Editing a nanobody against the S4 domain-containing protein YaaA

The target was YaaA from Bacilli, possibly a single domain of it: MADTVKINSEYVTLGQFLQMVDVVSTGGMAKAFLSEHPIYINGEQDNRRGRKLRNGDIVLIPGKGKLKIEQD

The starting nanobody was: QVQLQESGGGLVQAGGSLRLSCAASGFISSIELIGWYRQAPGKEREFVAAIYDDGLTNYADSVKGRFTISRDNAKNTVYLQMNSLKPEDTAVYYCAAIRFIGLDPREYWGQGTQVTVSS

The site lay across target strand residues Ile58, Leu60 and Lys66 and the loops bearing Tyr40, Asn42, Gly43 and Pro62. Numbering is sequential along each chain rather than an antibody scheme, and residues belong to the nanobody unless marked as the target's. All structures and outcomes here are computed predictions, not lab results.

The first mutant combined Asn58 to Ser with Glu107 to Asp, and predicted binding was reduced. In CDR2, Ser58 only grazed target Asn42 and Ile58, where Asn had rested. In CDR3, Asp107 touched target Tyr40 without Glu's hydrogen bond. Either shortening could have been responsible. The starting design remained the reference, the best so far and the base for each new edit.

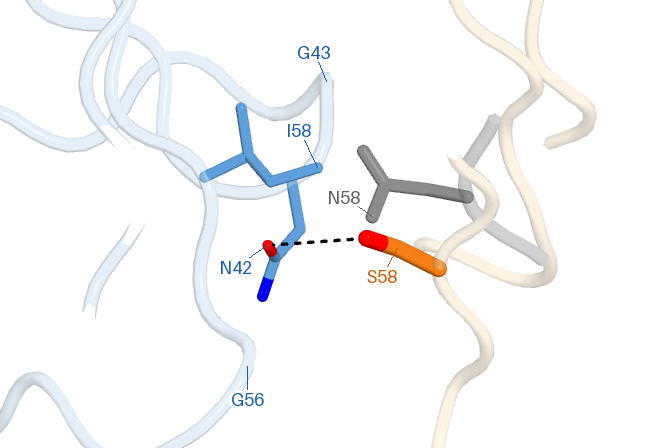
Asn58 to Ser near target Asn42 and Ile58, with the old side chain gray, the new one orange and target residues blue. In every panel, a dashed line is a polar contact in that particular model; the text counts only contacts that most of the models share.

Phe100 to Met, in CDR3, improved predicted binding. Met kept the contacts with target Leu60 and Pro62 but gave up target Tyr40, while Pro105 gained target Pro62. A flexible hydrophobic chain may fit this patch better than a rigid ring. This mutant became the reference.

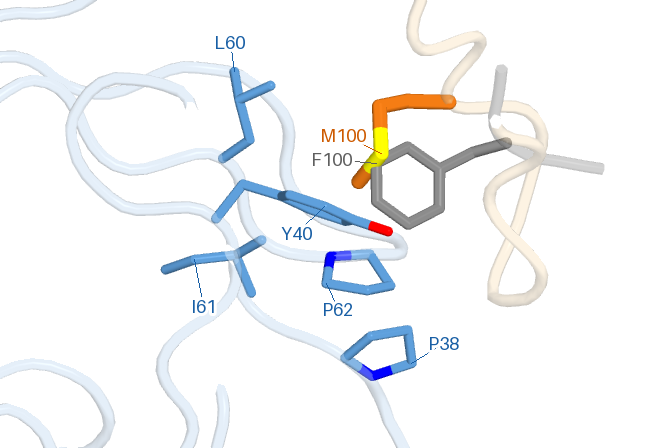
Phe100 to Met near target Tyr40, Leu60 and Pro62.

With Glu107 to Asp alone, predicted binding was greatly reduced. The hydrogen bond to target Tyr40 disappeared, and Met100 and Leu103 both left target Pro62. Asp has the same charge but is a methylene shorter, so reach probably mattered.

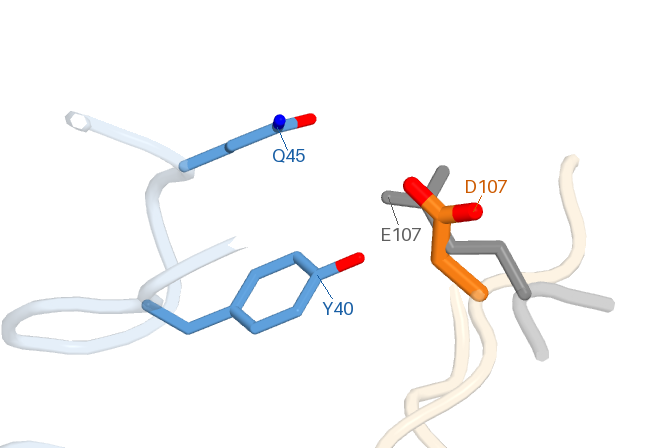
Glu107 to Asp beside target Tyr40 and Gln45.

Glu107 to Arg sharply reduced predicted binding. Arg lay against target Tyr40 without hydrogen bonding to it, and other CDR3 contacts with target His37 and Pro62 were lost. Length alone was apparently insufficient: the tyrosine may need an acceptor, which Arg's side chain lacks.

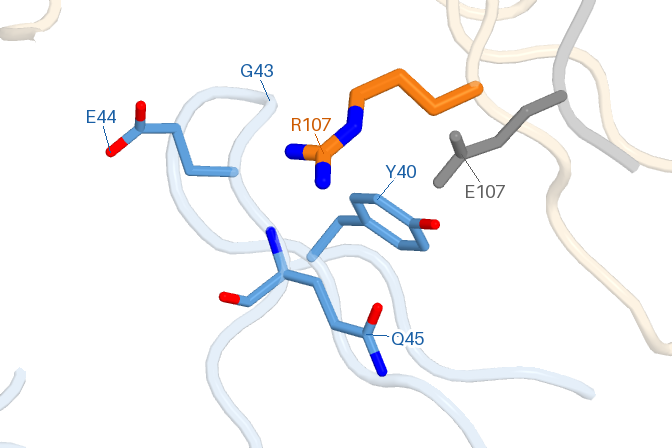
Glu107 to Arg near target Tyr40, Glu44 and Gln45.

Leu103 to Tyr, in CDR3, left predicted binding essentially unchanged. The ring retained target His37 and Pro62 and also reached target Phe33 and Gly63. The wider footprint brought no clear benefit, and the reference kept Leu.

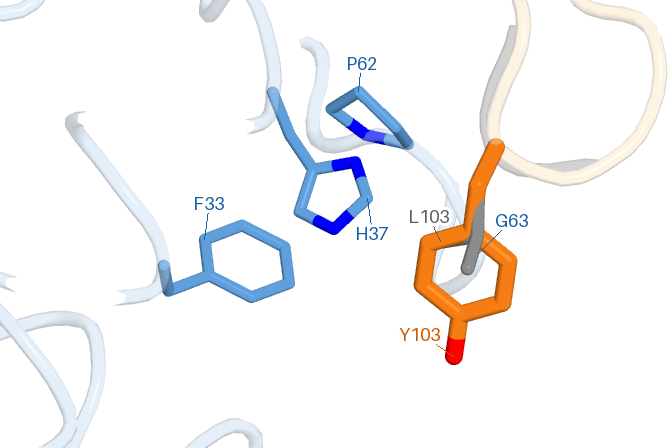
Leu103 to Tyr among target Phe33, His37, Pro62 and Gly63.

Asn58 to Ser on its own reduced predicted binding. In the current reference, Asn58 hydrogen bonded to target Asn42. Ser still touched that residue but lost the bond, plausibly because its hydroxyl could not reach as far as the amide.

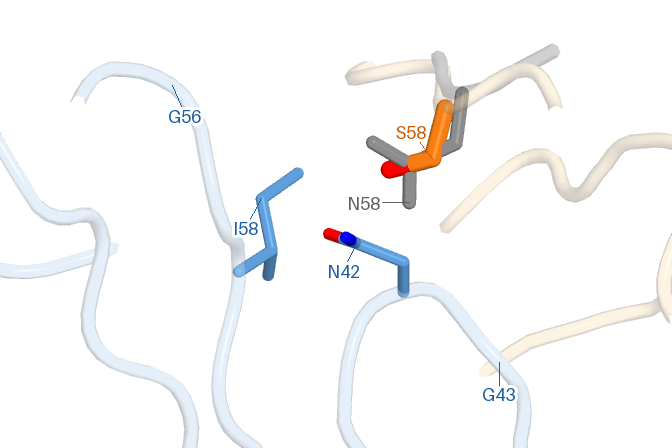
Asn58 to Ser beside target Asn42 and Ile58.

After Ile98 to Trp, in CDR3, predicted binding was greatly reduced. Ile had rested against target Tyr40, but the mutant could not be placed reliably, leaving no new contacts to interpret. Crowding by the bulky indole is only a guess.

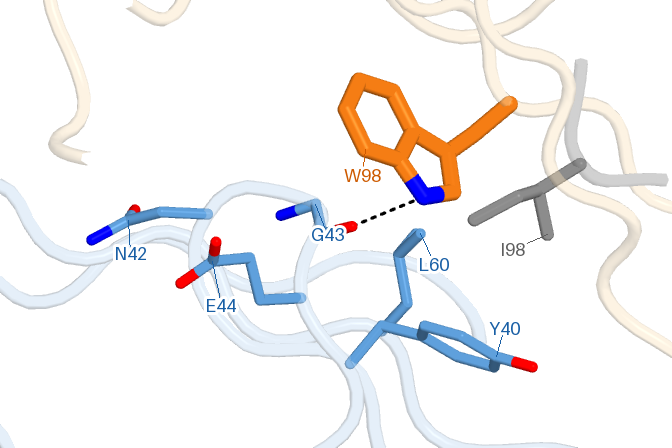
Ile98 to Trp with target Tyr40, Gly43 and Leu60.

Asp54 to Trp, in CDR2, reduced predicted binding severely. Asp had touched target Met1, hydrogen bonded to the backbone of target Ala2 and formed a salt bridge with target Lys66. Trp instead leaned on target Ile58, and the nanobody shifted. Hydrophobic contact seemed a poor substitute for that polar network.

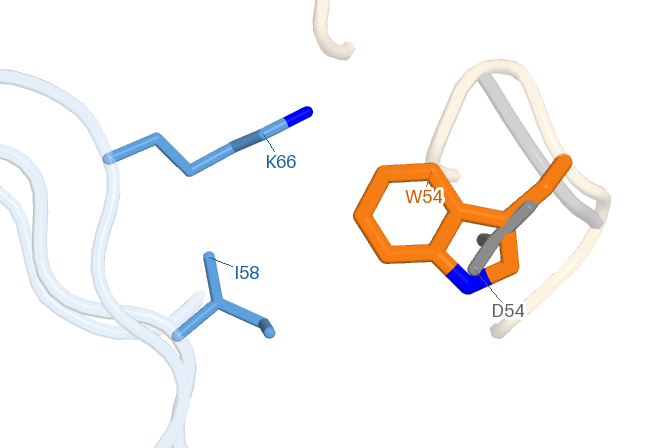
Asp54 to Trp near target Ile58 and Lys66, with the old binder overlaid on the new pose.

For Glu32 to Phe, in CDR1, predicted binding was much reduced. Phe kept target Leu60 and added target Lys66, but Tyr52 and Asp54 lost their hydrogen bonds to the target backbone. The ring may have disturbed CDR2 more than a new bond from framework Tyr37 could offset.

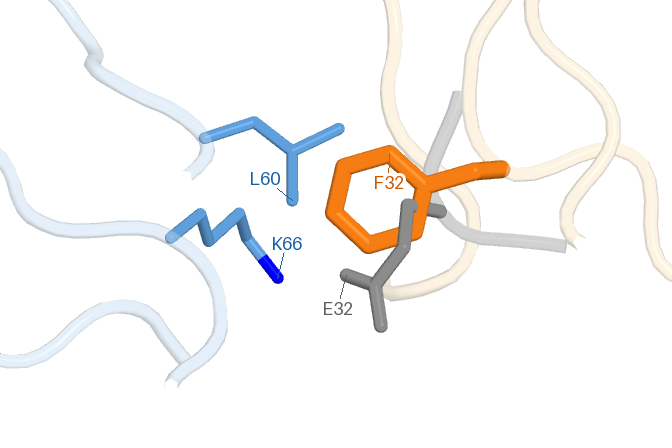
Glu32 to Phe beside target Leu60 and Lys66.

Pairing Asn58 to Phe with Ile98 to Val greatly reduced predicted binding. Phe58 touched target Asn42 and Ile58 but could not supply the amide's hydrogen bond, while Val98 still met target Tyr40. Asp54 also lost its bond to target Ala2. The two edits' effects could not be separated.

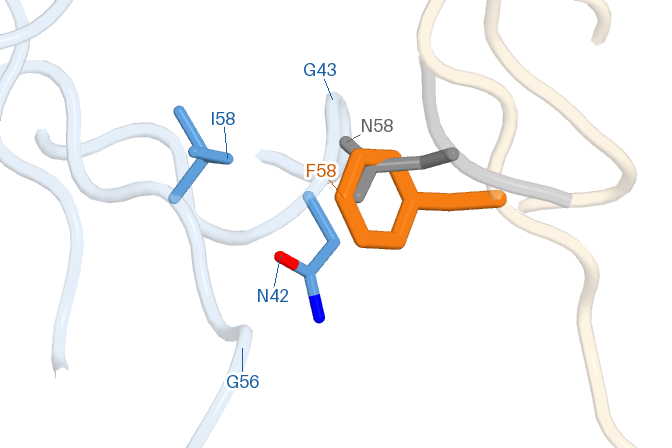
Asn58 to Phe near target Asn42 and Ile58.

Asn58 to Gln left predicted binding about the same. The longer amide preserved the hydrogen bond to target Asn42 and reached target Ile58, though framework Phe47 lost target Asn42. Set beside the Ser result, this suggested that the bond was what counted. Asn stayed in the reference.

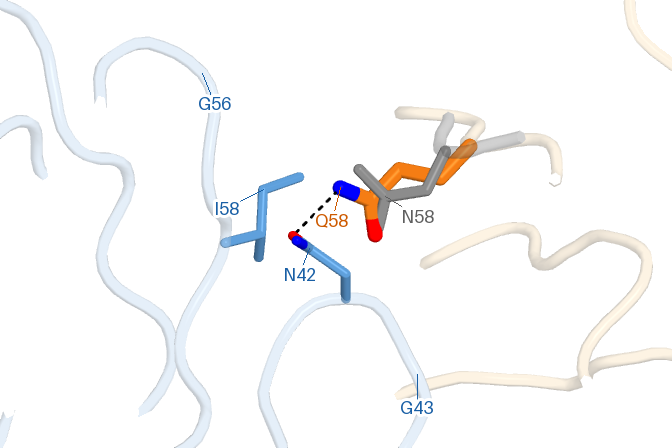
Asn58 to Gln beside target Asn42 and Ile58.

With Tyr52 to Gln, in CDR2, predicted binding was sharply reduced. Tyr had hydrogen bonded to the backbone of target Gly43 while lying against target Ile58 and Lys66. Gln retained only target Ile58, the pose moved, and Asp54 lost its hydrogen bond and salt bridge. The tyrosine probably helped position the whole loop.

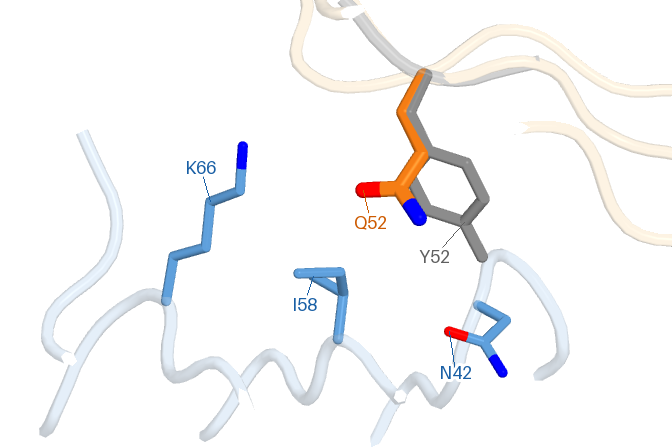
Tyr52 to Gln near target Asn42, Ile58 and Lys66, with the old binder overlaid on the new pose.

Tyr52 to Phe also reduced predicted binding greatly. The ring met target Asn42 and Ile58, but the bond to target Gly43 and the contact with target Lys66 were gone. Since Phe lacks only the hydroxyl, that group appeared crucial.

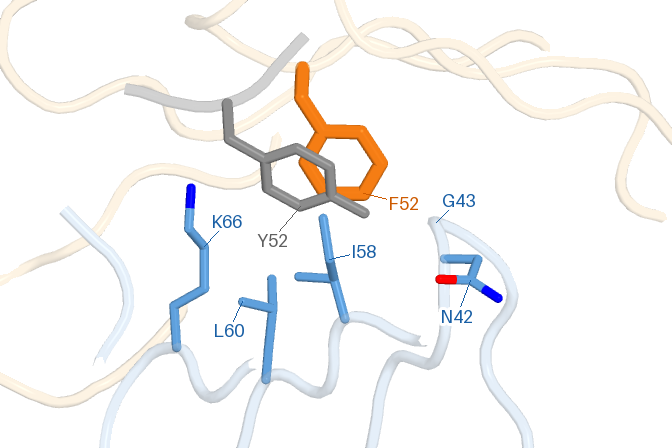
Tyr52 to Phe among target Asn42, Gly43, Ile58 and Lys66.

Changing Asp54 to Phe reduced predicted binding by a wide margin. Like Trp, Phe traded the acid's polar contacts for target Ile58 in a shifted pose. Glu32 picked up a salt bridge to target Lys66, apparently without making up the loss.

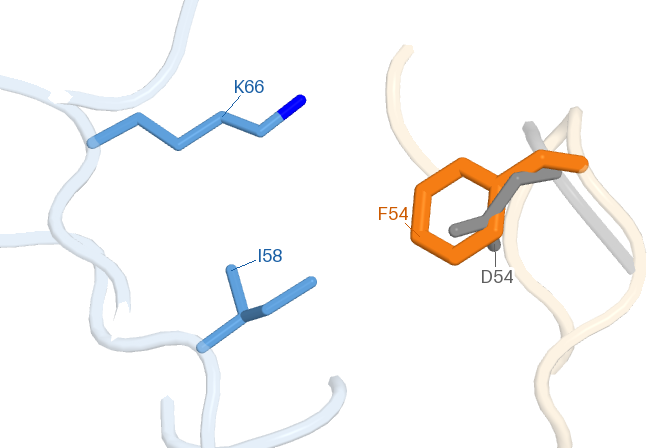
Asp54 to Phe near target Ile58 and Lys66, with the old binder overlaid on the new pose.

In the Asp54 to Tyr mutant, predicted binding was again greatly reduced. Tyr only skimmed target Ile58 and Lys66, the nanobody moved, and neighboring Asp53 lost its own salt bridge. All the replacements tried here were large and uncharged, so lost charge and added bulk both remained possible causes.

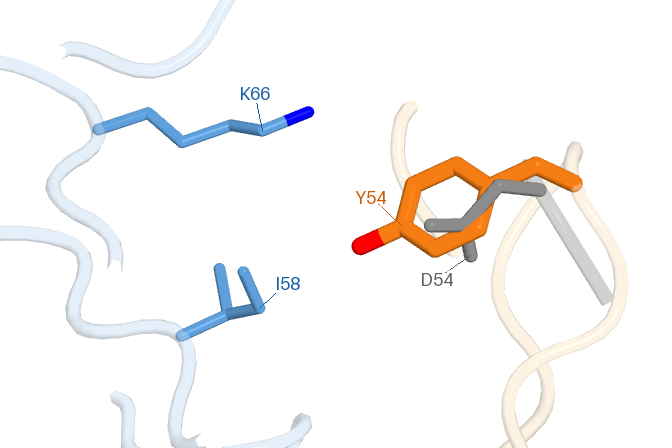
Asp54 to Tyr near target Ile58 and Lys66, with the old binder overlaid on the new pose.

Met100 to Gly strongly reduced predicted binding. Met had covered target Leu60 and Pro62, whereas Gly made no lasting contact. Removing the side chain likely uncovered this hydrophobic patch and may have loosened CDR3, despite a new bond from the Leu103 backbone to target His37.

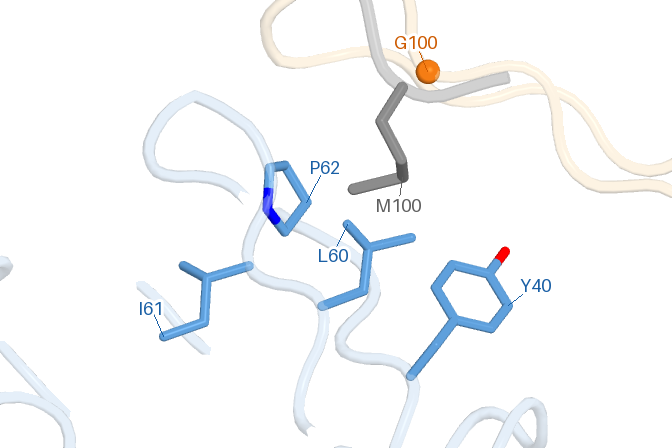
Met100 to Gly beside target Leu60, Ile61 and Pro62.

Pro105 to Val, in CDR3, improved predicted binding. Both residues touched target Pro38, Tyr40 and Pro62, so the contacts did not explain the gain. Releasing proline's backbone constraint may have let the loop settle. Val105 joined Met100 in the reference.

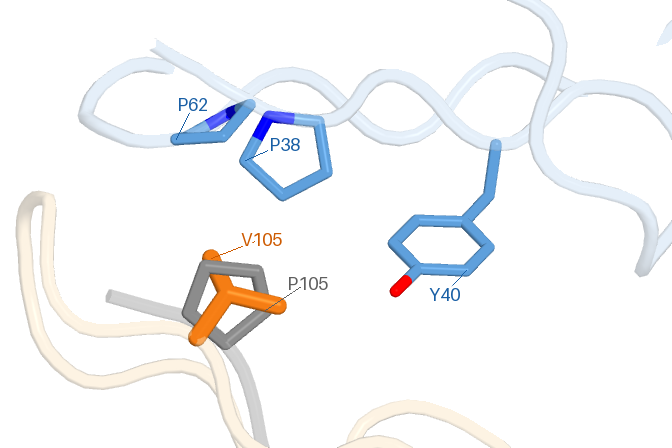
Pro105 to Val near target Pro38, Tyr40 and Pro62.

With Leu56 to Asp, in CDR2, predicted binding was effectively unchanged. Asp stayed against target Ile58 and formed a salt bridge with target Lys66, but Asp53 lost its bridge to that lysine. One charge pair seemed simply to replace another, and the edit was not kept.

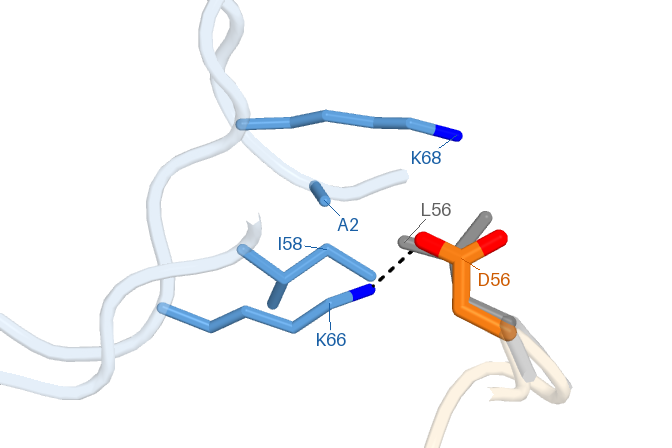
Leu56 to Asp near target Ile58 and Lys66.

Glu32 to Leu together with Leu33 to Met, both in CDR1, improved predicted binding. Both old residues had touched target Leu60 in the reference; now Leu32 met target Gly65 and Met33 met target Gly43. Ile98 gained target Leu60, and Asn58's hydrogen bond moved to the backbone of target Asn42. The surfaces may have fitted more closely, though neither edit could be credited alone. Both were kept.

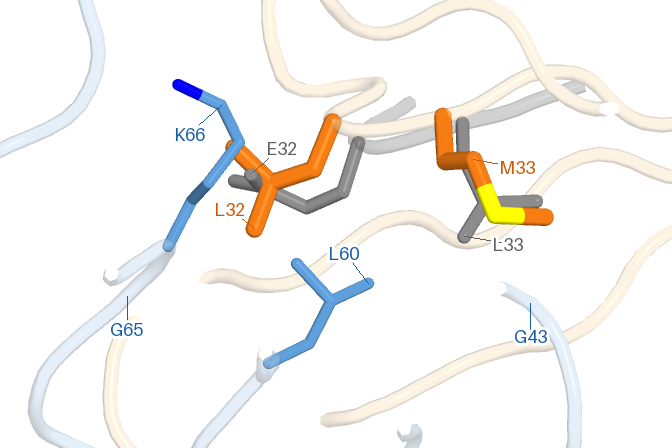
Glu32 to Leu and Leu33 to Met near target Gly43, Leu60 and Gly65.

The best design carried Glu32 to Leu, Leu33 to Met, Phe100 to Met and Pro105 to Val. Its interface was confidently modelled, and predicted binding was greatly improved over the start. Its sequence was: QVQLQESGGGLVQAGGSLRLSCAASGFISSILMIGWYRQAPGKEREFVAAIYDDGLTNYADSVKGRFTISRDNAKNTVYLQMNSLKPEDTAVYYCAAIRMIGLDVREYWGQGTQVTVSS

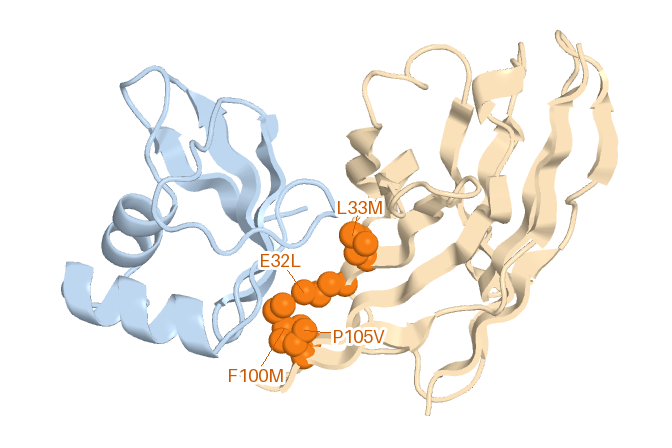
The final complex, with the target pale blue, the binder pale orange and side chains that differ from the start as orange spheres.

For this target, the predictions favored precise polar anchors: Tyr52 with its hydroxyl for the target Gly43 backbone, Asp54 for target Ala2 and Lys66, an amide at 58 for target Asn42, and Glu107 for target Tyr40. Around them, they favored nonaromatic hydrophobic side chains: Met100 over target Leu60 and Pro62, Val105 against target Pro38 and Tyr40, and Leu32 with Met33 as a pair. Positions 56 and 103 tolerated the alternatives tried. The predictions argued against aromatic rings at 54, Phe at 32, Trp at 98, Gly at 100, and even conservative swaps that cost an anchor its hydrogen bond.